# A nanobody against a Roadblock/LC7 domain

The most distinctive residue of this site is a histidine, set on a strand beside hydrophobic side chains and a helix bearing an arginine. It belongs to our target, a Roadblock/LC7 domain-containing protein from a Gemmatimonadales bacterium.

Target sequence: MSPTNAVLERVTRVPGVRGSLLISGTDGLVVAERLMDGIDGRAIAALAANLIQRLVRATAGAGMRIPTFVHLRGNTGSVLAAPGRNDLVLVALAGVDANLGLARVEMLDAVGRLA

Starting nanobody: QVQLVESGGGLVQPGGSLRLSCAASGFTFSDAEMNWYRQVPGQGLEWVTSITITGTKHYADSVKGRFTVSRDNPKSTVSLQMNSLKPEDTGVYYCMAYLVDFFGESHWGQGTQVTVSS

Here is the predicted structure of the unmutated complex.
Amino acid sequence: MSPTNAVLERVTRVPGVRGSLLISGTDGLVVAERLMDGIDGRAIAALAANLIQRLVRATAGAGMRIPTFVHLRGNTGSVLAAPGRNDLVLVALAGVDANLGLARVEMLDAVGRLA
Amino acid sequence: QVQLVESGGGLVQPGGSLRLSCAASGFTFSDAEMNWYRQVPGQGLEWVTSITITGTKHYADSVKGRFTVSRDNPKSTVSLQMNSLKPEDTGVYYCMAYLVDFFGESHWGQGTQVTVSS
């Protein structure tokens, strides 16, 4: 199993996580995905990339480091994002009752392992 | 200032029971997912159980059926009832709060020692 696929598998196994993506932060292109049927990975990737790009610009303008983890809470669940090295962003889709603390731990460990 | 203080650890014989408690302050407790982790000697940190803001409970396979997590939002506490304890349950048990906010901040307690001697 490739390192990228192993990372996505580990994150997606967290209870209540419905899928995960590895994307390019610069252009929002999907590098890899593991999603339940019916989820539009391209739309999620575009949203996540746009958010991260705006955060990078805002934090750079303020002389601050970008956040290591971002949580967008919605009515039906959450989008979790962890910016990594080499222009990669790990994204997870979490349901309402997902194990969010474990997802955070697994996502931060995963991005630390990816070069 | 976020604080998490675990208590209830101790020495117990195999097959025995313990109840751990974690007192929380410095944040809106009902808006946090609460978690228990343990540090087993010679191993890394292991997730044990979680209870979500809606009360949904998740357990590691190794503790299902033996451990029960619960929360008391008015008292800002999370508890872990540990039954049928085994020597492999020995470790330092940590309470962790995941704050359901934009940054998904996590905060950890200092831990309480649980020792199950054969």

Numbering runs sequentially along each chain, without an antibody scheme. All structures and binding effects here were computed rather than measured, and could be mistaken.

At the start, the binder's CDR3 lay against target H71 and R104, while CDR1 and CDR2 met the stretch from target D97 to G101. A script chose the substitutions, all in the binder. Each variant was built on the current lead, initially the starting nanobody, and only improvements were carried forward.

## 1. Y98D and F103W

With Y98D and F103W, the binder was predicted to bind far less avidly. No reliable pose emerged. Binder Y98 had packed against target F69, H71, L100, G101 and R104 and hydrogen-bonded to H71, while binder F103 touched target P67. A short, charged aspartate probably could not replace the tyrosine ring, though the tryptophan may have contributed.

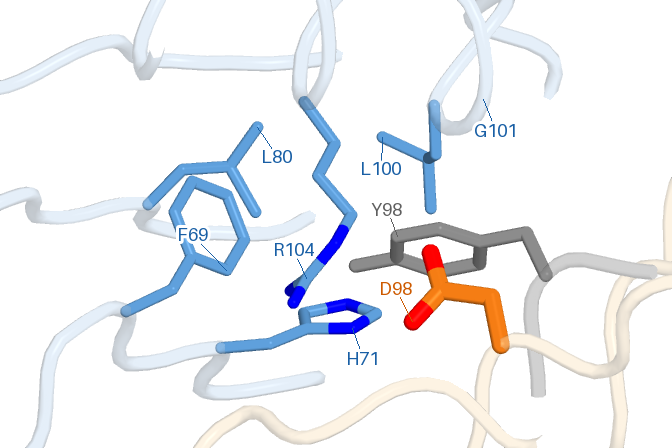
Y98D near target F69, H71 and R104, with the old side chain gray, the new one orange and target residues blue. Dashes in these pictures mark polar contacts in a single prediction; the text counts only contacts that most of the models share.

## 2. F103G and G104M

For F103G with G104M, the predicted outcome was a large loss of affinity. The complex could not be modelled with confidence. One substitution removed the ring against target P67; the other added bulk where the binder's backbone had hydrogen-bonded to target R104. Either could have unsettled CDR3.

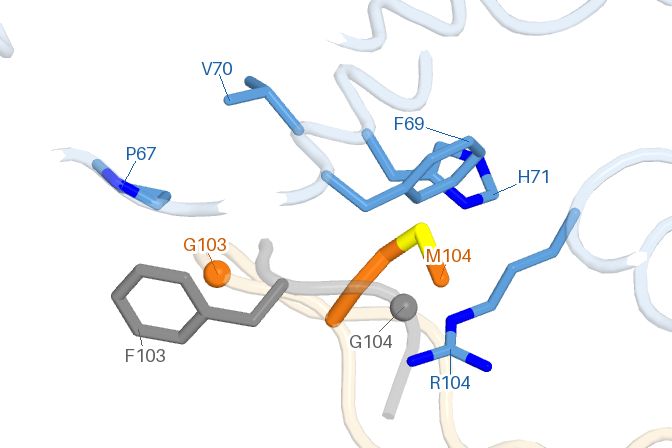
F103G and G104M near target P67, F69 and R104.

## 3. Y98L and F102I

The Y98L and F102I variant was expected to bind much more weakly than the current lead. Its placement was uncertain. Binder F102 had rested on target L55, V70 and L72, with a backbone-to-backbone hydrogen bond to H71. Both replacements were hydrophobic, suggesting that ring shape or tyrosine's hydroxyl mattered too.

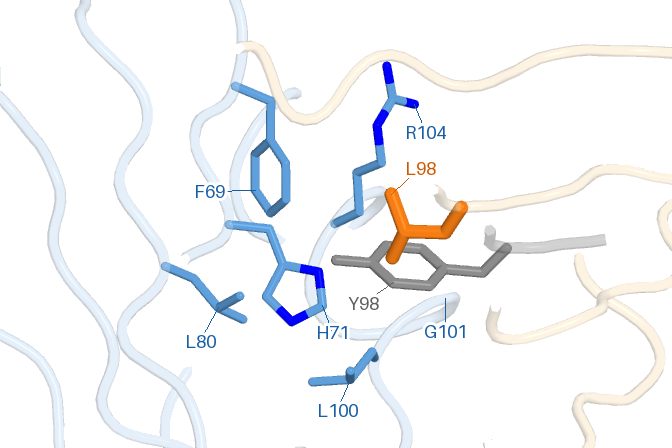
Y98L near target F69, H71 and L100.

## 4. E33Q

Predicted binding after E33Q was essentially unchanged. Glutamine kept the packing on target N99 and L100 and the hydrogen bonds to the L100 and G101 backbone, adding another to the A98 backbone. The charge seemed dispensable, but E33 stayed.

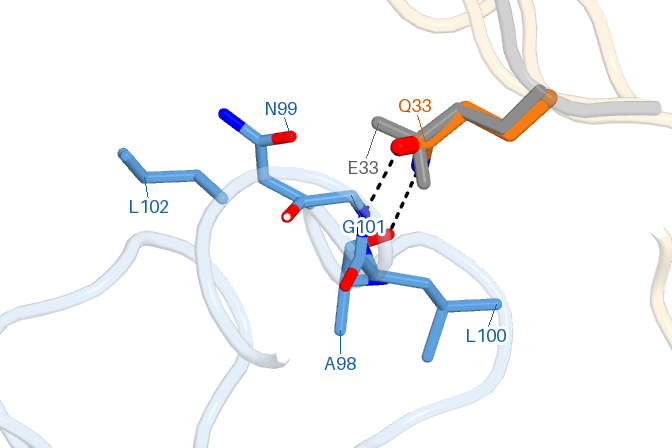
E33Q beside target A98, N99, L100 and G101.

## 5. D101T and F102S

With D101T and F102S, the binder was modelled as binding far less tightly. It found no dependable pose. Binder D101 had only grazed target H71, so the likelier cause was serine, too small and polar to cover target L55, V70 and L72.

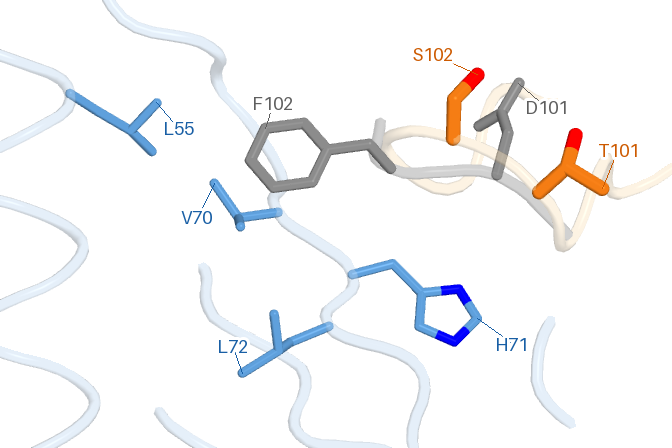
D101T and F102S near target L55, V70, H71 and L72.

## 6. Y98T and S106G

For Y98T with S106G, the forecast was a steep drop in affinity. The pose was unresolved. Threonine lacked the tyrosine's reach, and glycine removed the serine hydroxyl, which could hydrogen-bond to target R104. Both plausibly loosened the grip around that arginine.

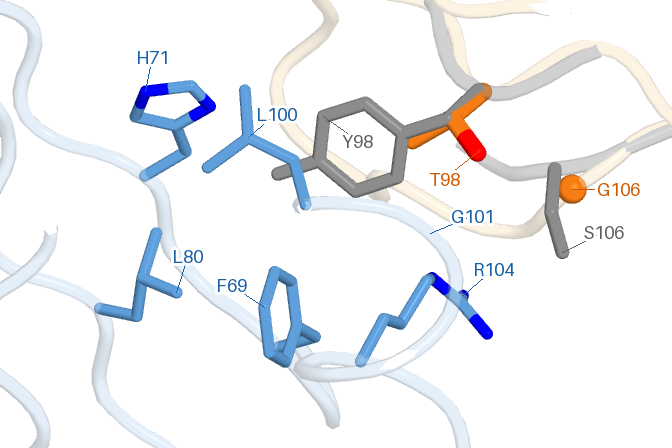
Y98T and S106G, laid onto the earlier design's pose, near target H71 and R104.

## 7. T56P and F103Y

The T56P and F103Y variant was expected to bind more weakly than the current lead. Tyrosine still touched target P67. Proline still packed on target D97 but lost threonine's hydrogen bond to it, which may explain the decline.

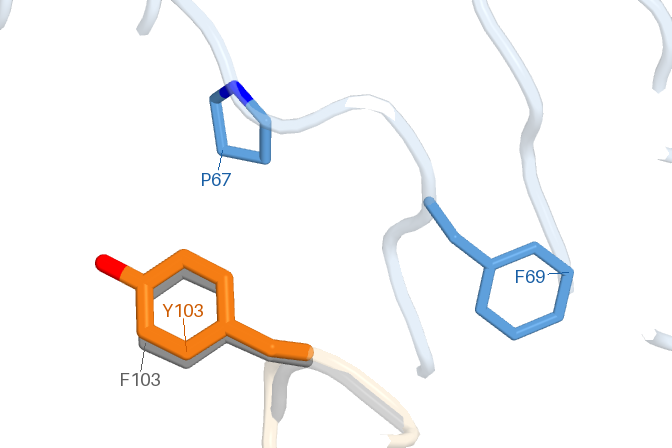
F103Y beside target P67 and F69.

## 8. Y98F and E105P

Computed binding after Y98F and E105P was sharply reduced. No trustworthy pose remained. Phenylalanine lacked the hydroxyl for bonding to target H71. Binder E105 had scarcely met target R104, but proline could have distorted CDR3, so the hydroxyl's worth remained unsettled.

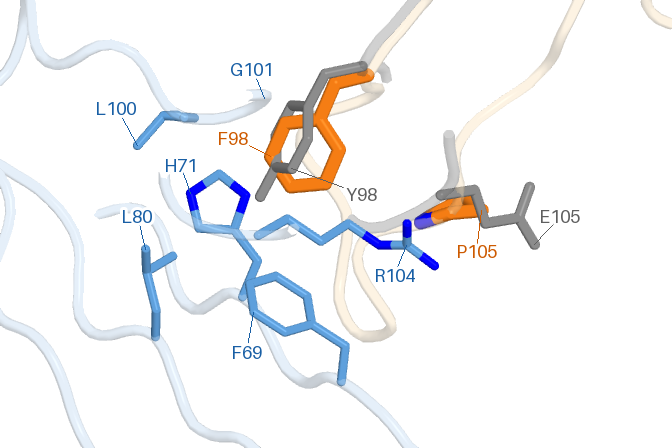
Y98F and E105P near target F69, H71 and R104.

## 9. G104N and S106E

With G104N and S106E, the binder was predicted to hold the target far less well. Its position was unclear. Both original residues had hydrogen-bonded to target R104. Glutamate might have paired with that arginine, but perhaps the larger side chains did not fit.

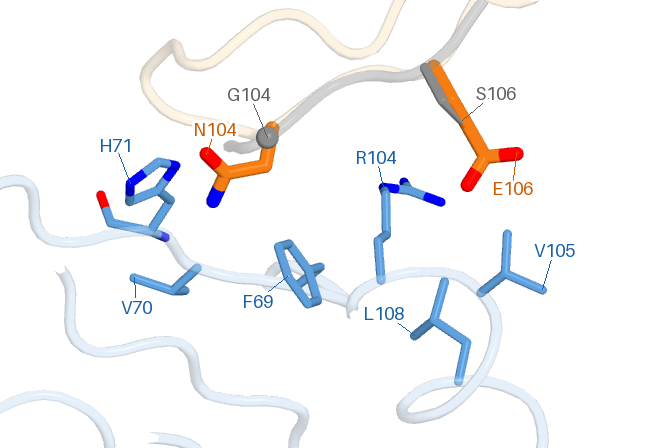
G104N and S106E, laid onto the earlier design's pose, near target R104 and V105.

## 10. V100M

For V100M, the predicted outcome was a gain of affinity. Valine had packed on target H71 and R73; methionine kept both and also reached target L100. Its longer, flexible side chain presumably covered more hydrophobic surface. This became the current lead.

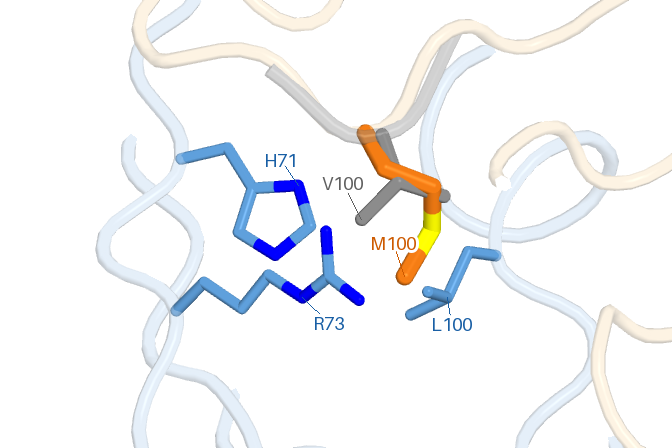
V100M against target H71, R73 and L100.

## 11. T56S and F102Y

The T56S and F102Y variant was expected to bind much more weakly than the current lead. No convincing pose emerged. Binder F102, now also touching target L51, occupied a hydrophobic patch that might poorly accommodate a hydroxyl. Serine, meanwhile, removed a methyl group beside target D97.

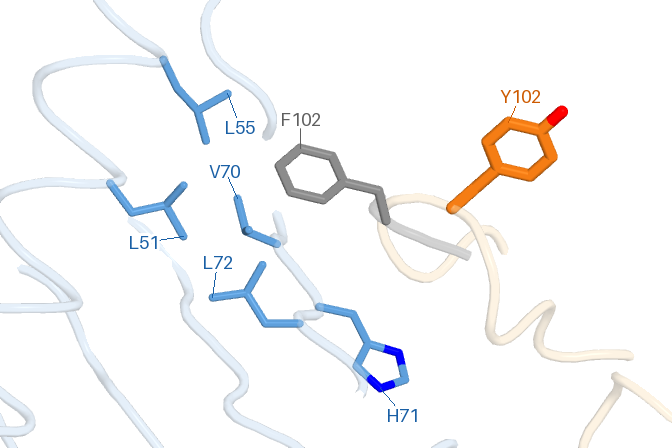
F102Y near target L51, L55, V70 and L72.

## 12. D101N and F103I

Predicted binding after D101N and F103I was improved. Asparagine, like aspartate, only brushed target H71, and isoleucine took over the packing on target P67. The contacts did not explain the gain. Both substitutions joined the current lead.

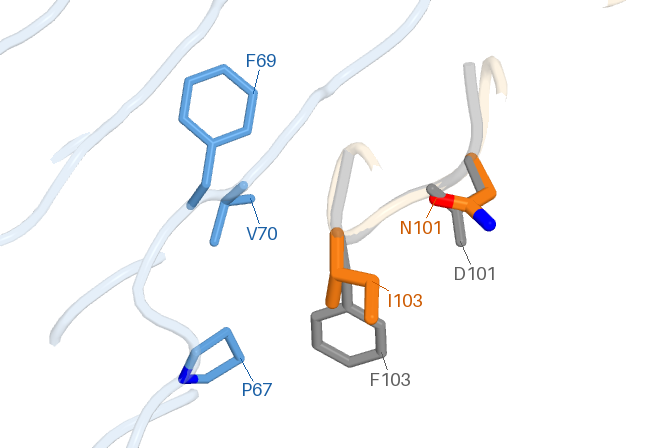
D101N and F103I near target P67, F69 and V70.

## 13. N35L and T54R

With N35L and T54R, the binder was predicted to bind more avidly. Leucine packed on target G101, which asparagine had hardly touched. Arginine gave up threonine's hydrogen bond to target D97 but lay against V96 and D97, while binder T52 gained a hydrogen bond to D97.

The added packing apparently outweighed losing binder D31's salt bridge with target R73 and binder M96's contact with target G101. Both substitutions were kept, their separate contributions unknown.

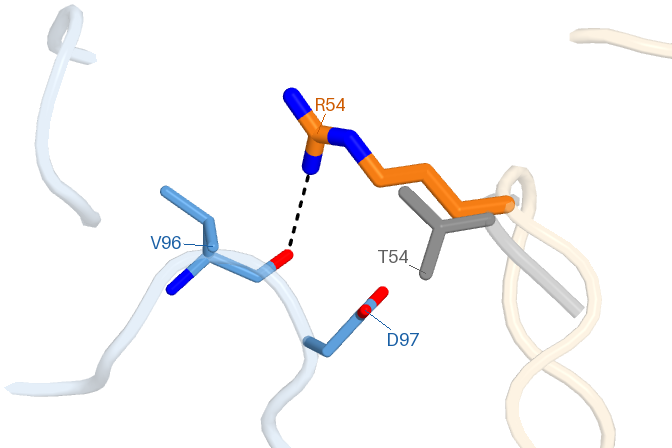
T54R beside target V96 and D97.

## 14. Y98G

For Y98G, the computed outcome was a large loss of affinity. Glycine made no lasting target contact. Even CDR2 suffered: binder T56 lost its packing on target D97, and binder H58 its bond to that residue's backbone. The tyrosine seemed to steady the wider interface.

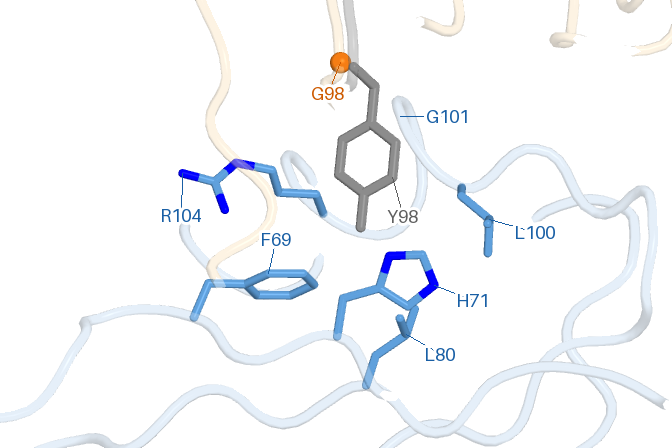
Y98G near target F69, H71, L100 and R104.

## 15. T52I and F102G

The T52I and F102G variant was expected to bind far more weakly than the current lead. Glycine kept the backbone bond to target H71 but abandoned L51, L55, V70 and L72. Isoleucine packed on target D97 without threonine's hydrogen bond, and binder R54 traded its packing on D97 for a salt bridge. That evidently did not compensate.

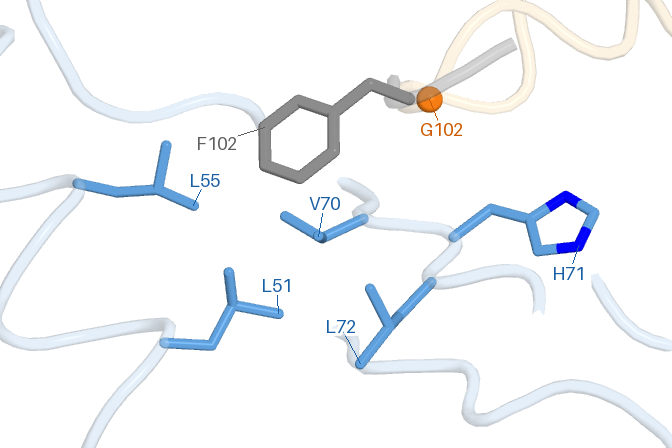
F102G near target L51, L55, V70 and L72.

## 16. R54Y and S106N

Modelled binding after R54Y and S106N was about the same. Tyrosine preserved the packing on target V96 and D97, and asparagine both the packing and hydrogen bond at target R104. Binder H58 lost its bond to the target D97 backbone. Neither substitution was kept.

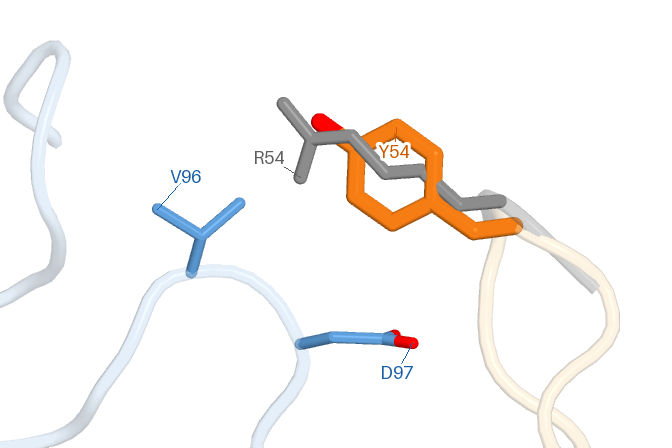
R54Y beside target V96 and D97.

## 17. Y98R and F102H

With Y98R and F102H, the binder was predicted to bind far less avidly. It had no reliable placement. Arginine could have been repelled by target R104, and histidine was probably too polar for the leucine-rich patch.

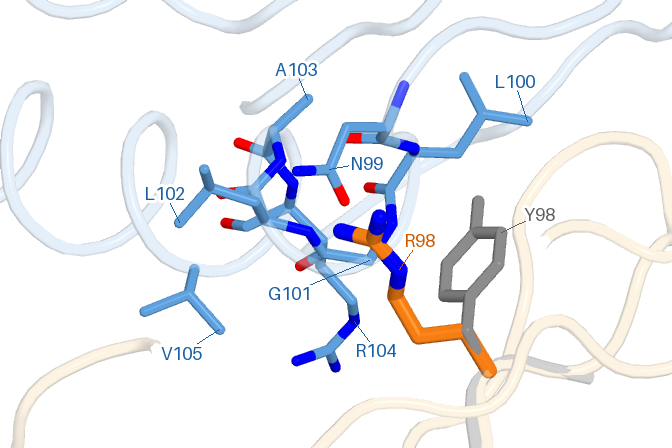
Y98R, laid onto the earlier design's pose, near target L100, G101 and R104.

## 18. Y98E

For Y98E, the prediction was a severe loss of affinity. The pose could not be settled. Despite nearby target R104, a negative charge apparently could not replace the ring's broad packing against target F69, H71 and L100.

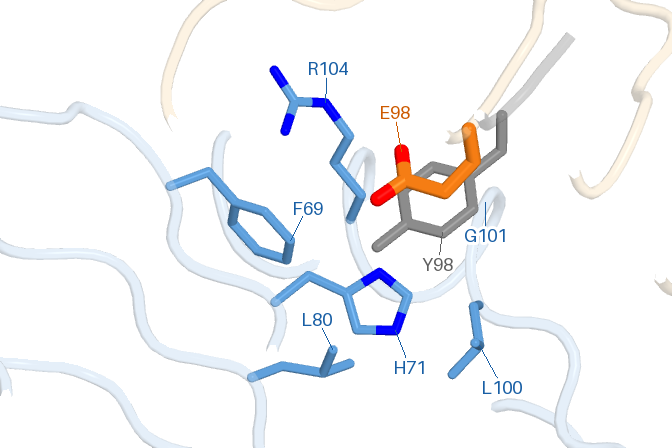
Y98E near target F69, H71, L100 and R104.

## 19. H58F and G104L

The H58F and G104L variant was expected to bind much more weakly than the current lead. Phenylalanine kept the packing on target P15 and N99 and added A98, but lost the bond to D97's backbone. Leucine lost glycine's bond to target R104 and made no stable contact.

Binder Y98 also stopped packing on target F69 and H71, binder F102 lost its backbone bond to H71, and binder R54 approached the like-charged target R73. Bulk at binder position 104 may have displaced CDR3.

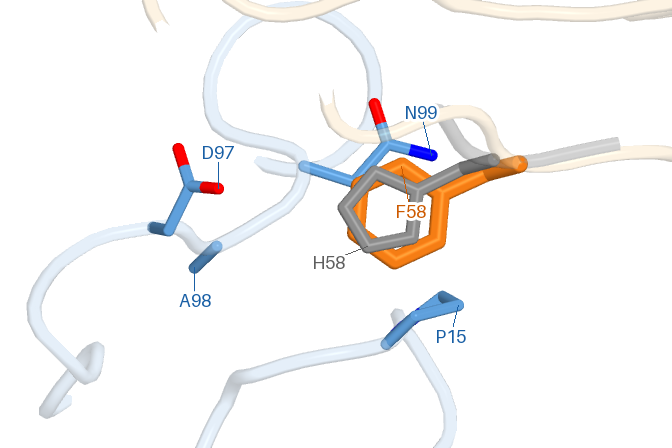
H58F near target P15, D97, A98 and N99.

## What this target wants

The best design was variant 13, carrying N35L, T54R, V100M, D101N and F103I. It had a confidently modelled interface and was predicted to bind far better than the starting nanobody.

Final sequence: QVQLVESGGGLVQPGGSLRLSCAASGFTFSDAEMLWYRQVPGQGLEWVTSITIRGTKHYADSVKGRFTVSRDNPKSTVSLQMNSLKPEDTGVYYCMAYLMNFIGESHWGQGTQVTVSS

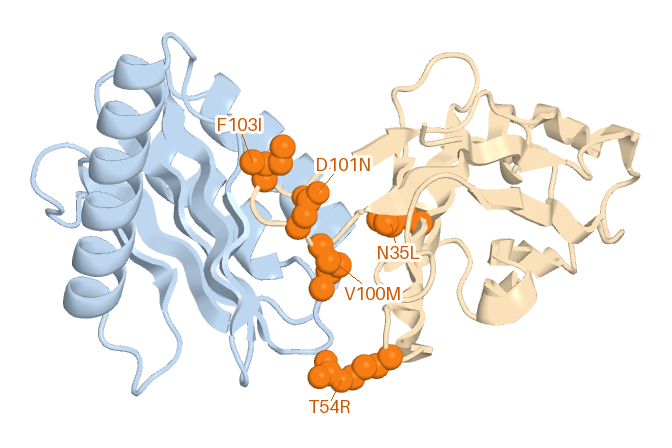
The final complex, with the target pale blue, the binder pale orange and side chains differing from the start as orange spheres.

The predictions favored a CDR3 built around two rings: binder Y98 against target F69, H71, L100, G101 and R104, and binder F102 on target L51, L55, V70 and L72. Every variant replacing either fared far worse, although only the tyrosine was changed alone. They also favored methionine at binder position 100 and, with evidence only from paired substitutions, glycine at 104 and isoleucine at 103 alongside N101.

Elsewhere, the favored binder offered hydrogen bonds to target D97 from T52, T56 and H58, and to target R104 from serine or asparagine at 106. Glutamate or glutamine at 33 served the target backbone, while leucine at 35 and a large side chain at 54 supplied packing.

The predictions argued against shrinking either ring or replacing it with a charged or more polar group and, more tentatively, against crowding binder position 104 or stripping hydrogen bonds from target D97.